The target is a bacterial VOC family protein: MPAQLNHTIVWCHDKMQSSAFVADILGLPAPRQFMHFQVVDLDNGVSLDFMEKEGDVALQRYAFLIGEDEFDTVFERISAAGPYWADPPCSKPGEINRHDGGRGVYFADPNGHLLEVITRPYG

The starting binder is a nanobody, numbered sequentially along its chain: EVQLVESGGGLVQAGGSLRLFCAASGFTVEFYNMAWLRQAPGKRREWVALITVLGYISYAKSVKDRFTISRDNAKNTVSLQMNSLKPEDTAIYFCAKRDVSDPGAALSWGQGTQVTVSS

The predicted pose of the binder on its target:
Amino acid sequence: MPAQLNHTIVWCHDKMQSSAFVADILGLPAPRQFMHFQVVDLDNGVSLDFMEKEGDVALQRYAFLIGEDEFDTVFERISAAGPYWADPPCSKPGEINRHDGGRGVYFADPNGHLLEVITRPYG
Amino acid sequence: EVQLVESGGGLVQAGGSLRLFCAASGFTVEFYNMAWLRQAPGKRREWVALITVLGYISYAKSVKDRFTISRDNAKNTVSLQMNSLKPEDTAIYFCAKRDVSDPGAALSWGQGTQVTVSS
Repeated sequence: MPAQLNHTIVWCHDKMQSSAFVADILGLPAPRQFMHFQVVDLDNGVSLDFMEKEGDVALQRYAFLIGEDEFDTVFERISAAGPYWADPPCSKPGEINRHDGGRGVYFADPNGHLLEVITRPYG
Repeated sequence: EVQLVESGGGLVQAGGSLRLFCAASGFTVEFYNMAWLRQAPGKRREWVALITVLGYISYAKSVKDRFTISRDNAKNTVSLQMNSLKPEDTAIYFCAKRDVSDPGAALSWGQGTQVTVSS
């Protein structure tokens, strides 16, 4: 069987806040508790396991593929939450991109991780 | 061109206070995660405080409740209020811009400002 990502850790300062932020932005079910994690289940069977740490949190990046029909609703939540950008490194503020025939936008989570939603894969 | 200039350091007695300032040019502090780091003689540079794009603030355990990071978007500055200073706070303090979108540029930081706390 080809390799598939099953889960990964998202390091955070506050797992309740961080997991709720992602679930709300993407319109996903409320996070669930598993061991010391707050878990956000993505629609493709991957989970994001939010784990708290004290001190410096090394910055992570995540891109989420969403439907074109979902973009406007998700973008409304992104734009209400804070700054957003069309391109890295945090360039073209207040814009979205149309790379590869879809739409995409970058935003930050509460920990300063760089998140992105796209409607078509790059490449 | 990205530049960060730290100021406000000096000599202070234990229990005293200092306020550090970081003037940024070439980018807008509002749109980046900004941090203070410090390096004591013979030690590795360590993280002190972080303010994220969304305004979440975190501190190293050793400075929590004594130090306060803040951001002034109108002046394009970040500051660090340091209260109840201890000799172990003696270090060069650096302001840093964190950028995760360029894998080759982990941090940008300034020349630093010396803080010396005497007992």

All structures and binding outcomes described here come from computation, not from experiment.

## Mutant 1: L54S

L54S, in CDR2, sharply reduces predicted binding. The binder's L54 lies against target F21, A108, D109 and P110, whereas the serine mutant cannot be placed reliably on the target. Serine is probably too small and polar for this site.

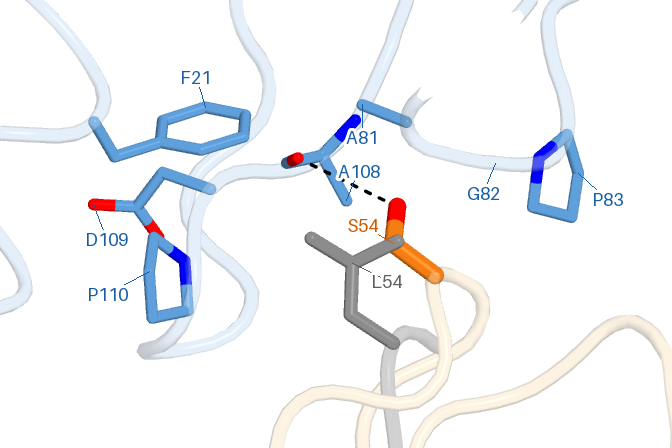
L54S with target F21, A108, D109 and P110, showing the old side chain in gray, the new one in orange and target residues in blue. In every panel, a dashed line is a polar contact in that particular model; the text goes by what most predictions agree on, which may be fewer bonds.

## Mutant 2: N33L

The CDR1 mutation N33L is expected to hurt. N33 hydrogen-bonds to the backbone of target G112, which a leucine side chain cannot do. This may explain why no dependable binding mode emerges.

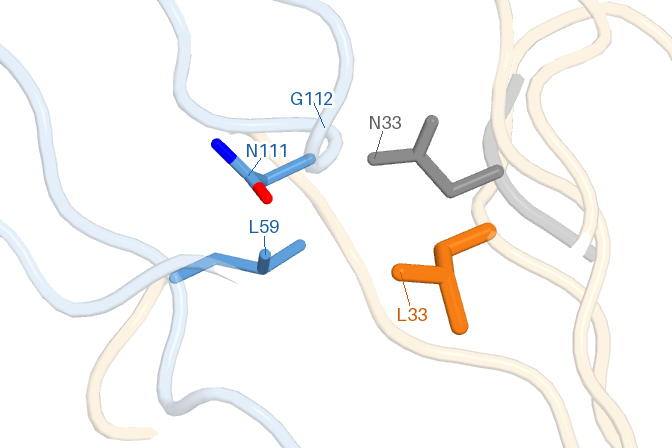
N33L with target L59, N111 and G112.

## Mutant 3: V100I

With V100I in CDR3, predicted affinity rises, and this becomes the best design so far. Valine touches target L59 and L114, while isoleucine reaches L59, W85, C90 and G112, suggesting that its extra carbon fills a largely nonpolar site better. Elsewhere, binder K61 gains a salt bridge to target E54, binder P103 meets target R61, and binder Y56 leaves target H13.

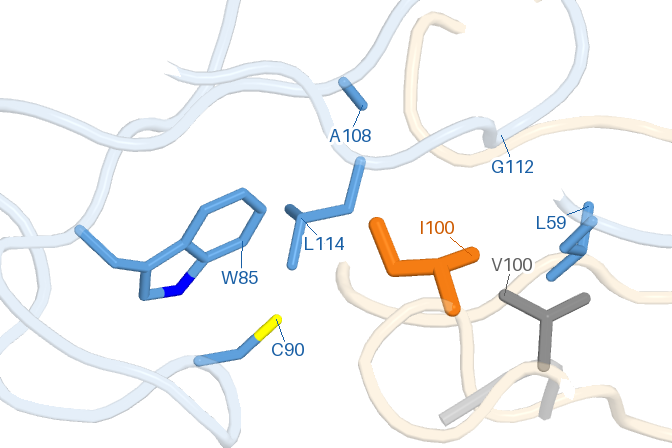
V100I, with the old binder laid onto the new pose, among target L59, W85, C90, G112 and L114.

## Mutant 4: L50Y

L50Y, in CDR2, gives a poorer predicted binder than the V100I design. Tyrosine keeps leucine's contact with target H13 and adds hydrogen bonds to H13 and the target N111 backbone. However, binder N33 switches its backbone partner from target N111, which it uses in the V100I design, to G112, and binder I100 loses target G112. Accommodating the ring may cost more than the new bonds return.

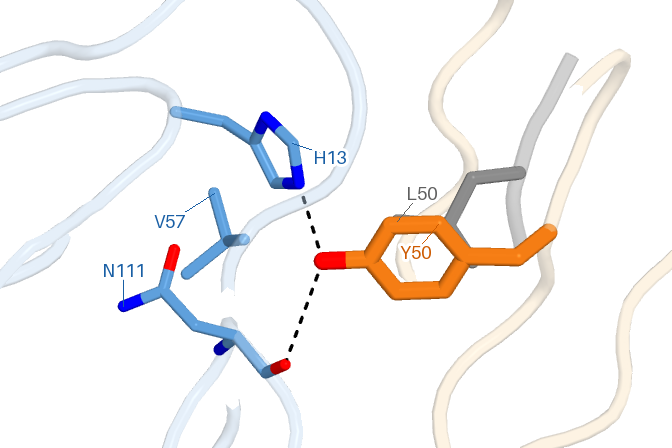
L50Y with target H13, V57 and N111.

## Mutant 5: T52L

Predicted affinity falls steeply with T52L in CDR2. T52 rests against target P110 and N111 and hydrogen-bonds to the P110 backbone; the mutant has no reliable placement. Leucine lacks the hydroxyl and may also be too bulky.

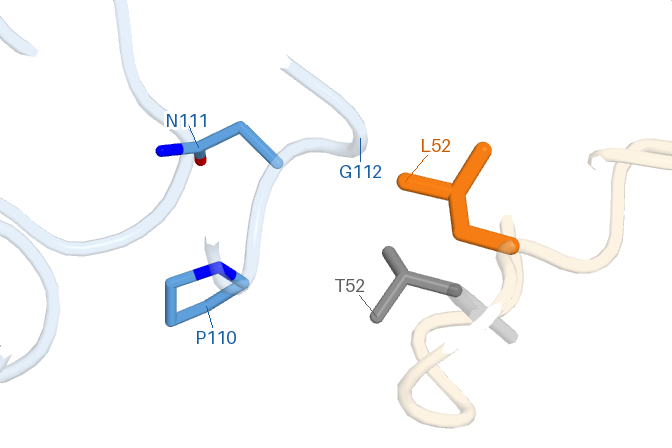
T52L with target P110, N111 and G112.

## Mutant 6: S101I

S101I, in CDR3, is predicted to diminish binding greatly. Serine sits against target P89, and no convincing complex is obtained with isoleucine. There may be too little room for a larger, branched side chain.

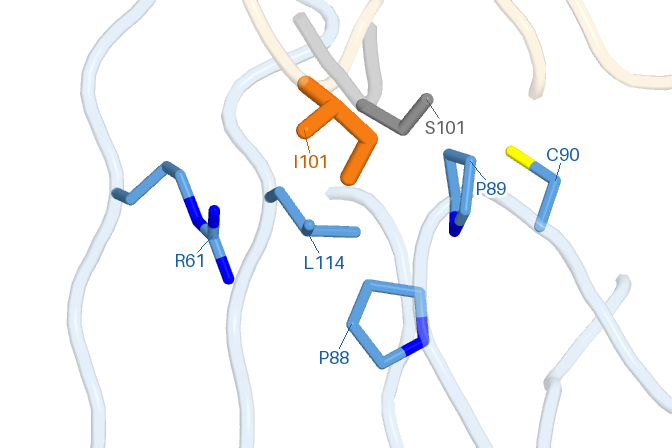
S101I with target R61, P88, P89 and C90.

## Mutant 7: R98K

Predicted binding is reduced by R98K in CDR3. Both residues form a salt bridge with target D56 and touch target L59, and lysine adds a hydrogen bond to the target V57 backbone. However, binder I100 loses target G112, binder P103 loses target L59, and binder N33 shifts from target N111 to G112. Arginine's shape appears to matter beyond its charge.

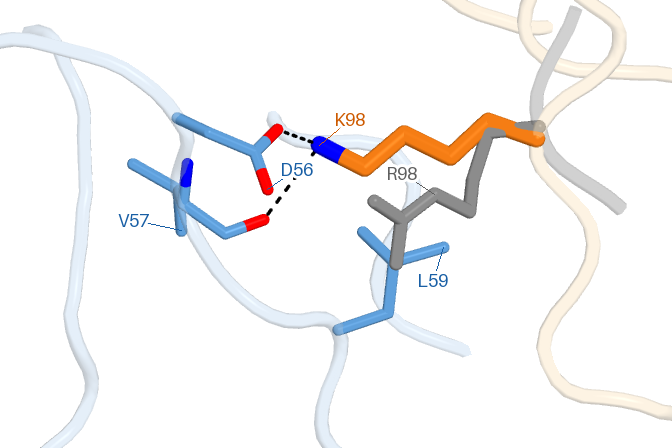
R98K with target D56, V57 and L59.

## Mutant 8: T28P

T28P, in CDR1, is expected to help, making T28P/V100I the best design so far. Neither residue makes lasting contact with the target, so contacts do not explain the gain. Proline restricts the backbone and might steady the loop.

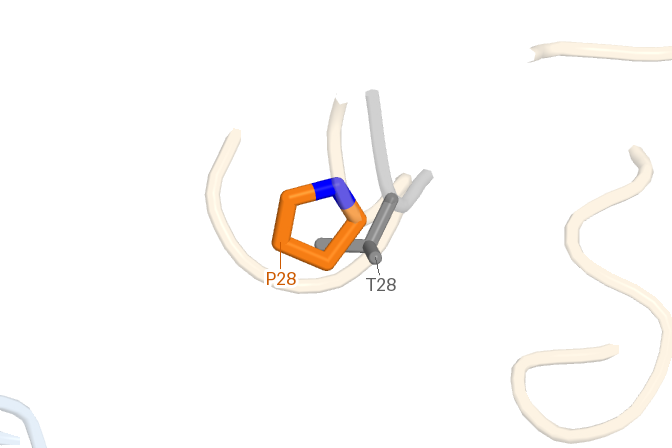
T28P, with no target residue near enough to draw.

## Mutant 9: T52S

The CDR2 mutant T52S is a much poorer predicted binder. Serine retains the hydrogen bond to the target P110 backbone but loses threonine's packing against target P110 and N111, and binder L50 parts from target H13. Together with T52L, this suggests that the site needs threonine's compact pairing of a hydroxyl and a methyl group.

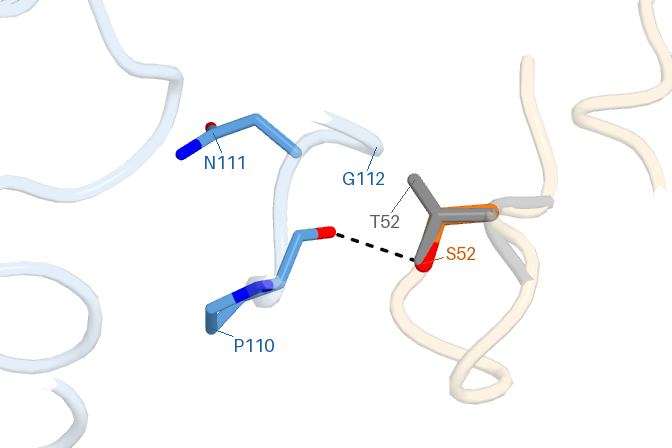
T52S with target P110, N111 and G112.

## Mutant 10: F31D

F31D, in CDR1, is predicted to diminish binding. The phenyl ring lies against target P83, W85 and P93, whereas aspartate holds no stable contact. A short, charged side chain is probably a poor match for these nonpolar rings.

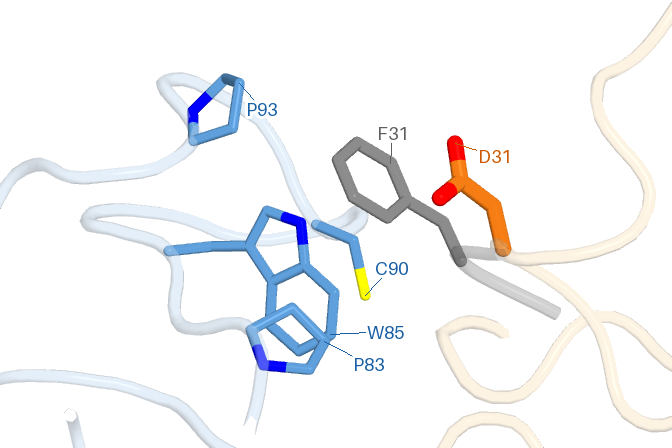
F31D with target P83, W85, C90 and P93.

## Mutant 11: P103D

Predicted affinity falls with P103D in CDR3. Proline touches target L59 and R61, but aspartate engages neither, despite the arginine's opposite charge. Binder I100 also loses target W85. Proline's packing or its hold on the loop may be what is missing.

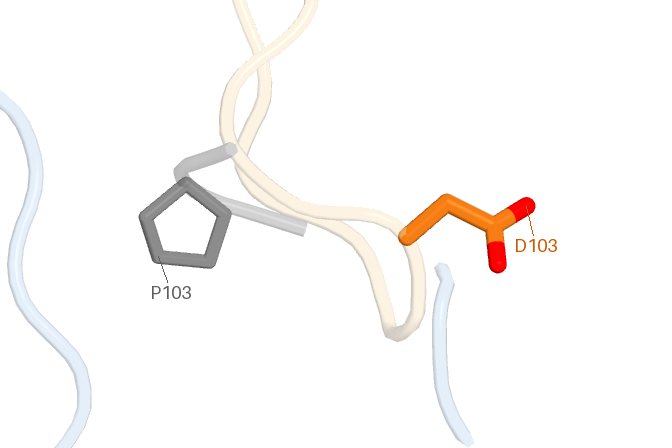
P103D, with the old binder laid onto the new pose and no target residue near enough to draw.

## Mutant 12: N33G

N33G, in CDR1, is expected to hurt considerably. The hydrogen bond to the target N111 backbone disappears, and glycine supplies no contact in its place. Binder L54 also loses target A108, and binder I100 loses target W85 and C90. Although some contacts form elsewhere, N33 seems to help seat the other loops.

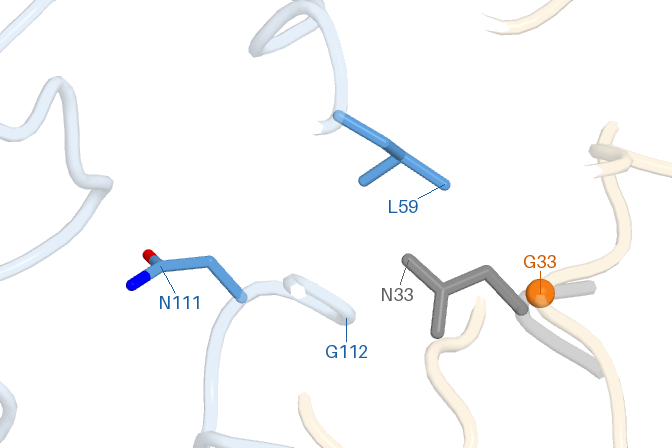
N33G with target L59, N111 and G112.

## Mutant 13: R98K

R98K, now made in the T28P/V100I design, strongly reduces predicted binding. Lysine again preserves the salt bridge to target D56 and the contact with target L59. Binder N33 again shifts from target N111 to G112, while binder L50 and K61 lose their packing against target H13 and E54, respectively. Arginine's broad guanidinium group may position the surrounding interface better.

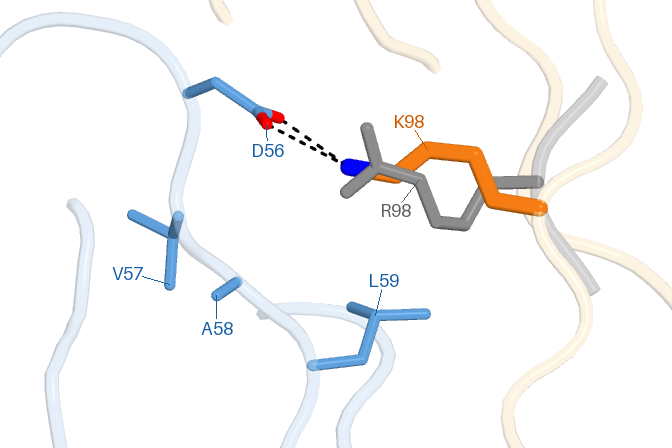
R98K with target D56, V57, A58 and L59.

## Mutant 14: N33R

With N33R in CDR1, predicted affinity falls sharply. Asparagine bonds to the target N111 backbone, whereas the arginine mutant yields no trustworthy complex. As leucine and glycine also fare worse, the position appears to need a short polar side chain.

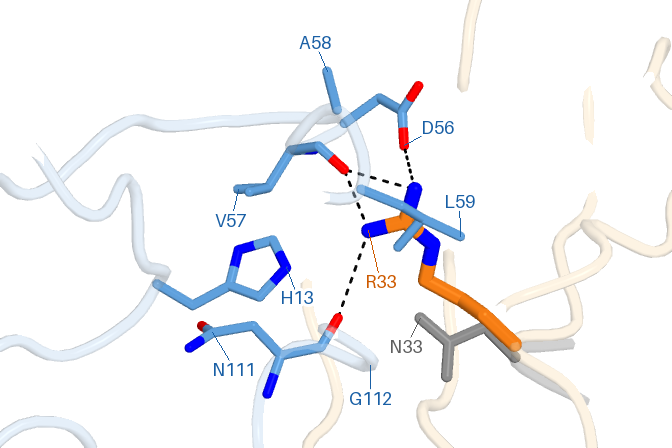
N33R with target H13, D56, L59, N111 and G112.

## Mutant 15: L107Y

L107Y, in CDR3, is predicted to boost binding and joins T28P/V100I in the best design so far. Leucine has no persistent target contact, but tyrosine hydrogen-bonds to target D56. Binder R98 gains a hydrogen bond to the target V57 backbone, and binder W47 meets target H13. Tyrosine's reach and hydroxyl probably extend the polar network around the existing salt bridge.

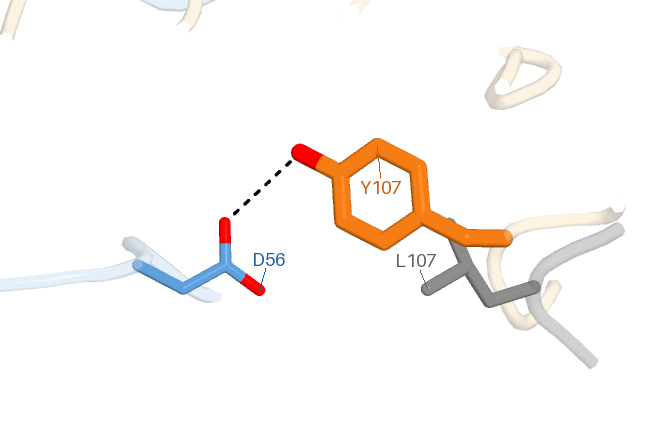
L107Y with target D56.

## Mutant 16: L54E

Predicted binding is greatly reduced by L54E in CDR2. Leucine nestles among target F21, A108, D109 and P110, while the glutamate mutant cannot be positioned with confidence. Burying a negative charge beside D109 is probably costly, and L54S likewise points to a need for nonpolar bulk.

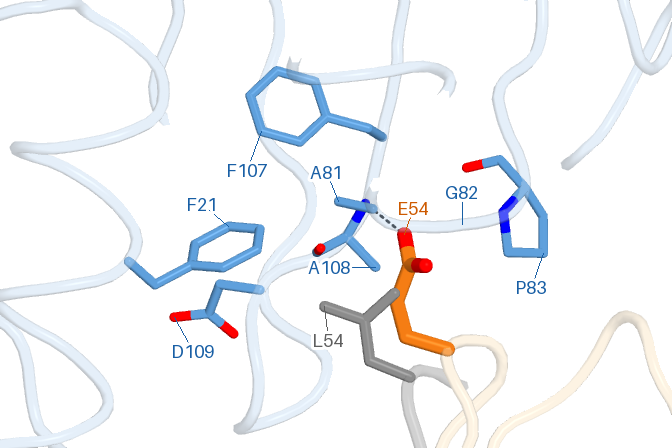
L54E with target F21, P83, A108 and D109.

## Mutant 17: P103I

P103I, in CDR3, makes a far poorer predicted binder. Its target contacts shift from L59 and R61 to Q60 and R61, and the backbone hydrogen bond between binder S101 and target R61 is lost. Since both aspartate and isoleucine fall short, proline probably contributes by shaping the loop.

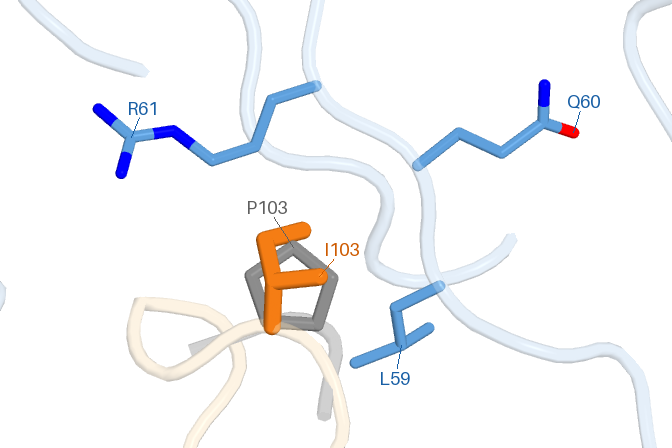
P103I with target L59, Q60 and R61.

## Final design and target preferences

The best design overall is T28P/V100I/L107Y, a far better predicted binder than the start, with a confidently modelled interface.

Its sequence is: EVQLVESGGGLVQAGGSLRLFCAASGFPVEFYNMAWLRQAPGKRREWVALITVLGYISYAKSVKDRFTISRDNAKNTVSLQMNSLKPEDTAIYFCAKRDISDPGAAYSWGQGTQVTVSS

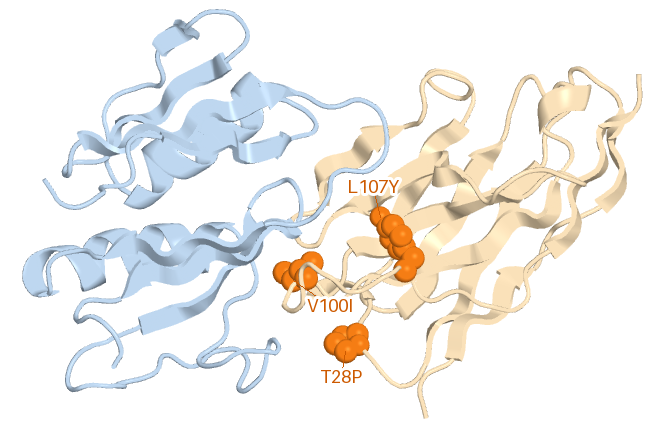
The final complex, with the target in pale blue, the binder in pale orange and the side chains of T28P/V100I/L107Y as orange spheres.

The predictions favor well-fitted nonpolar side chains on the binder: an aromatic F31 against target P83, W85 and P93, leucine at 54 beside target F21 and A108, and isoleucine over valine at 100, against target L59, C90 and L114. Compact polar residues, binder N33 and T52, anchor to the backbone of target N111 and P110, respectively.

On the target's acidic stretch, D56 is best served by binder R98 and Y107, while target E54 pairs with binder K61. The predictions also favor a small residue at binder position 101 and prolines at 28 and 103, the prolines possibly for loop shape.

Binder changes to avoid are acidic residues at 31, 54 or 103, added bulk at 33, 50, 52 or 101, and trimmed side chains at 33 or 54. Even the conservative T52S and R98K are expected to hurt, although each keeps its main polar bond.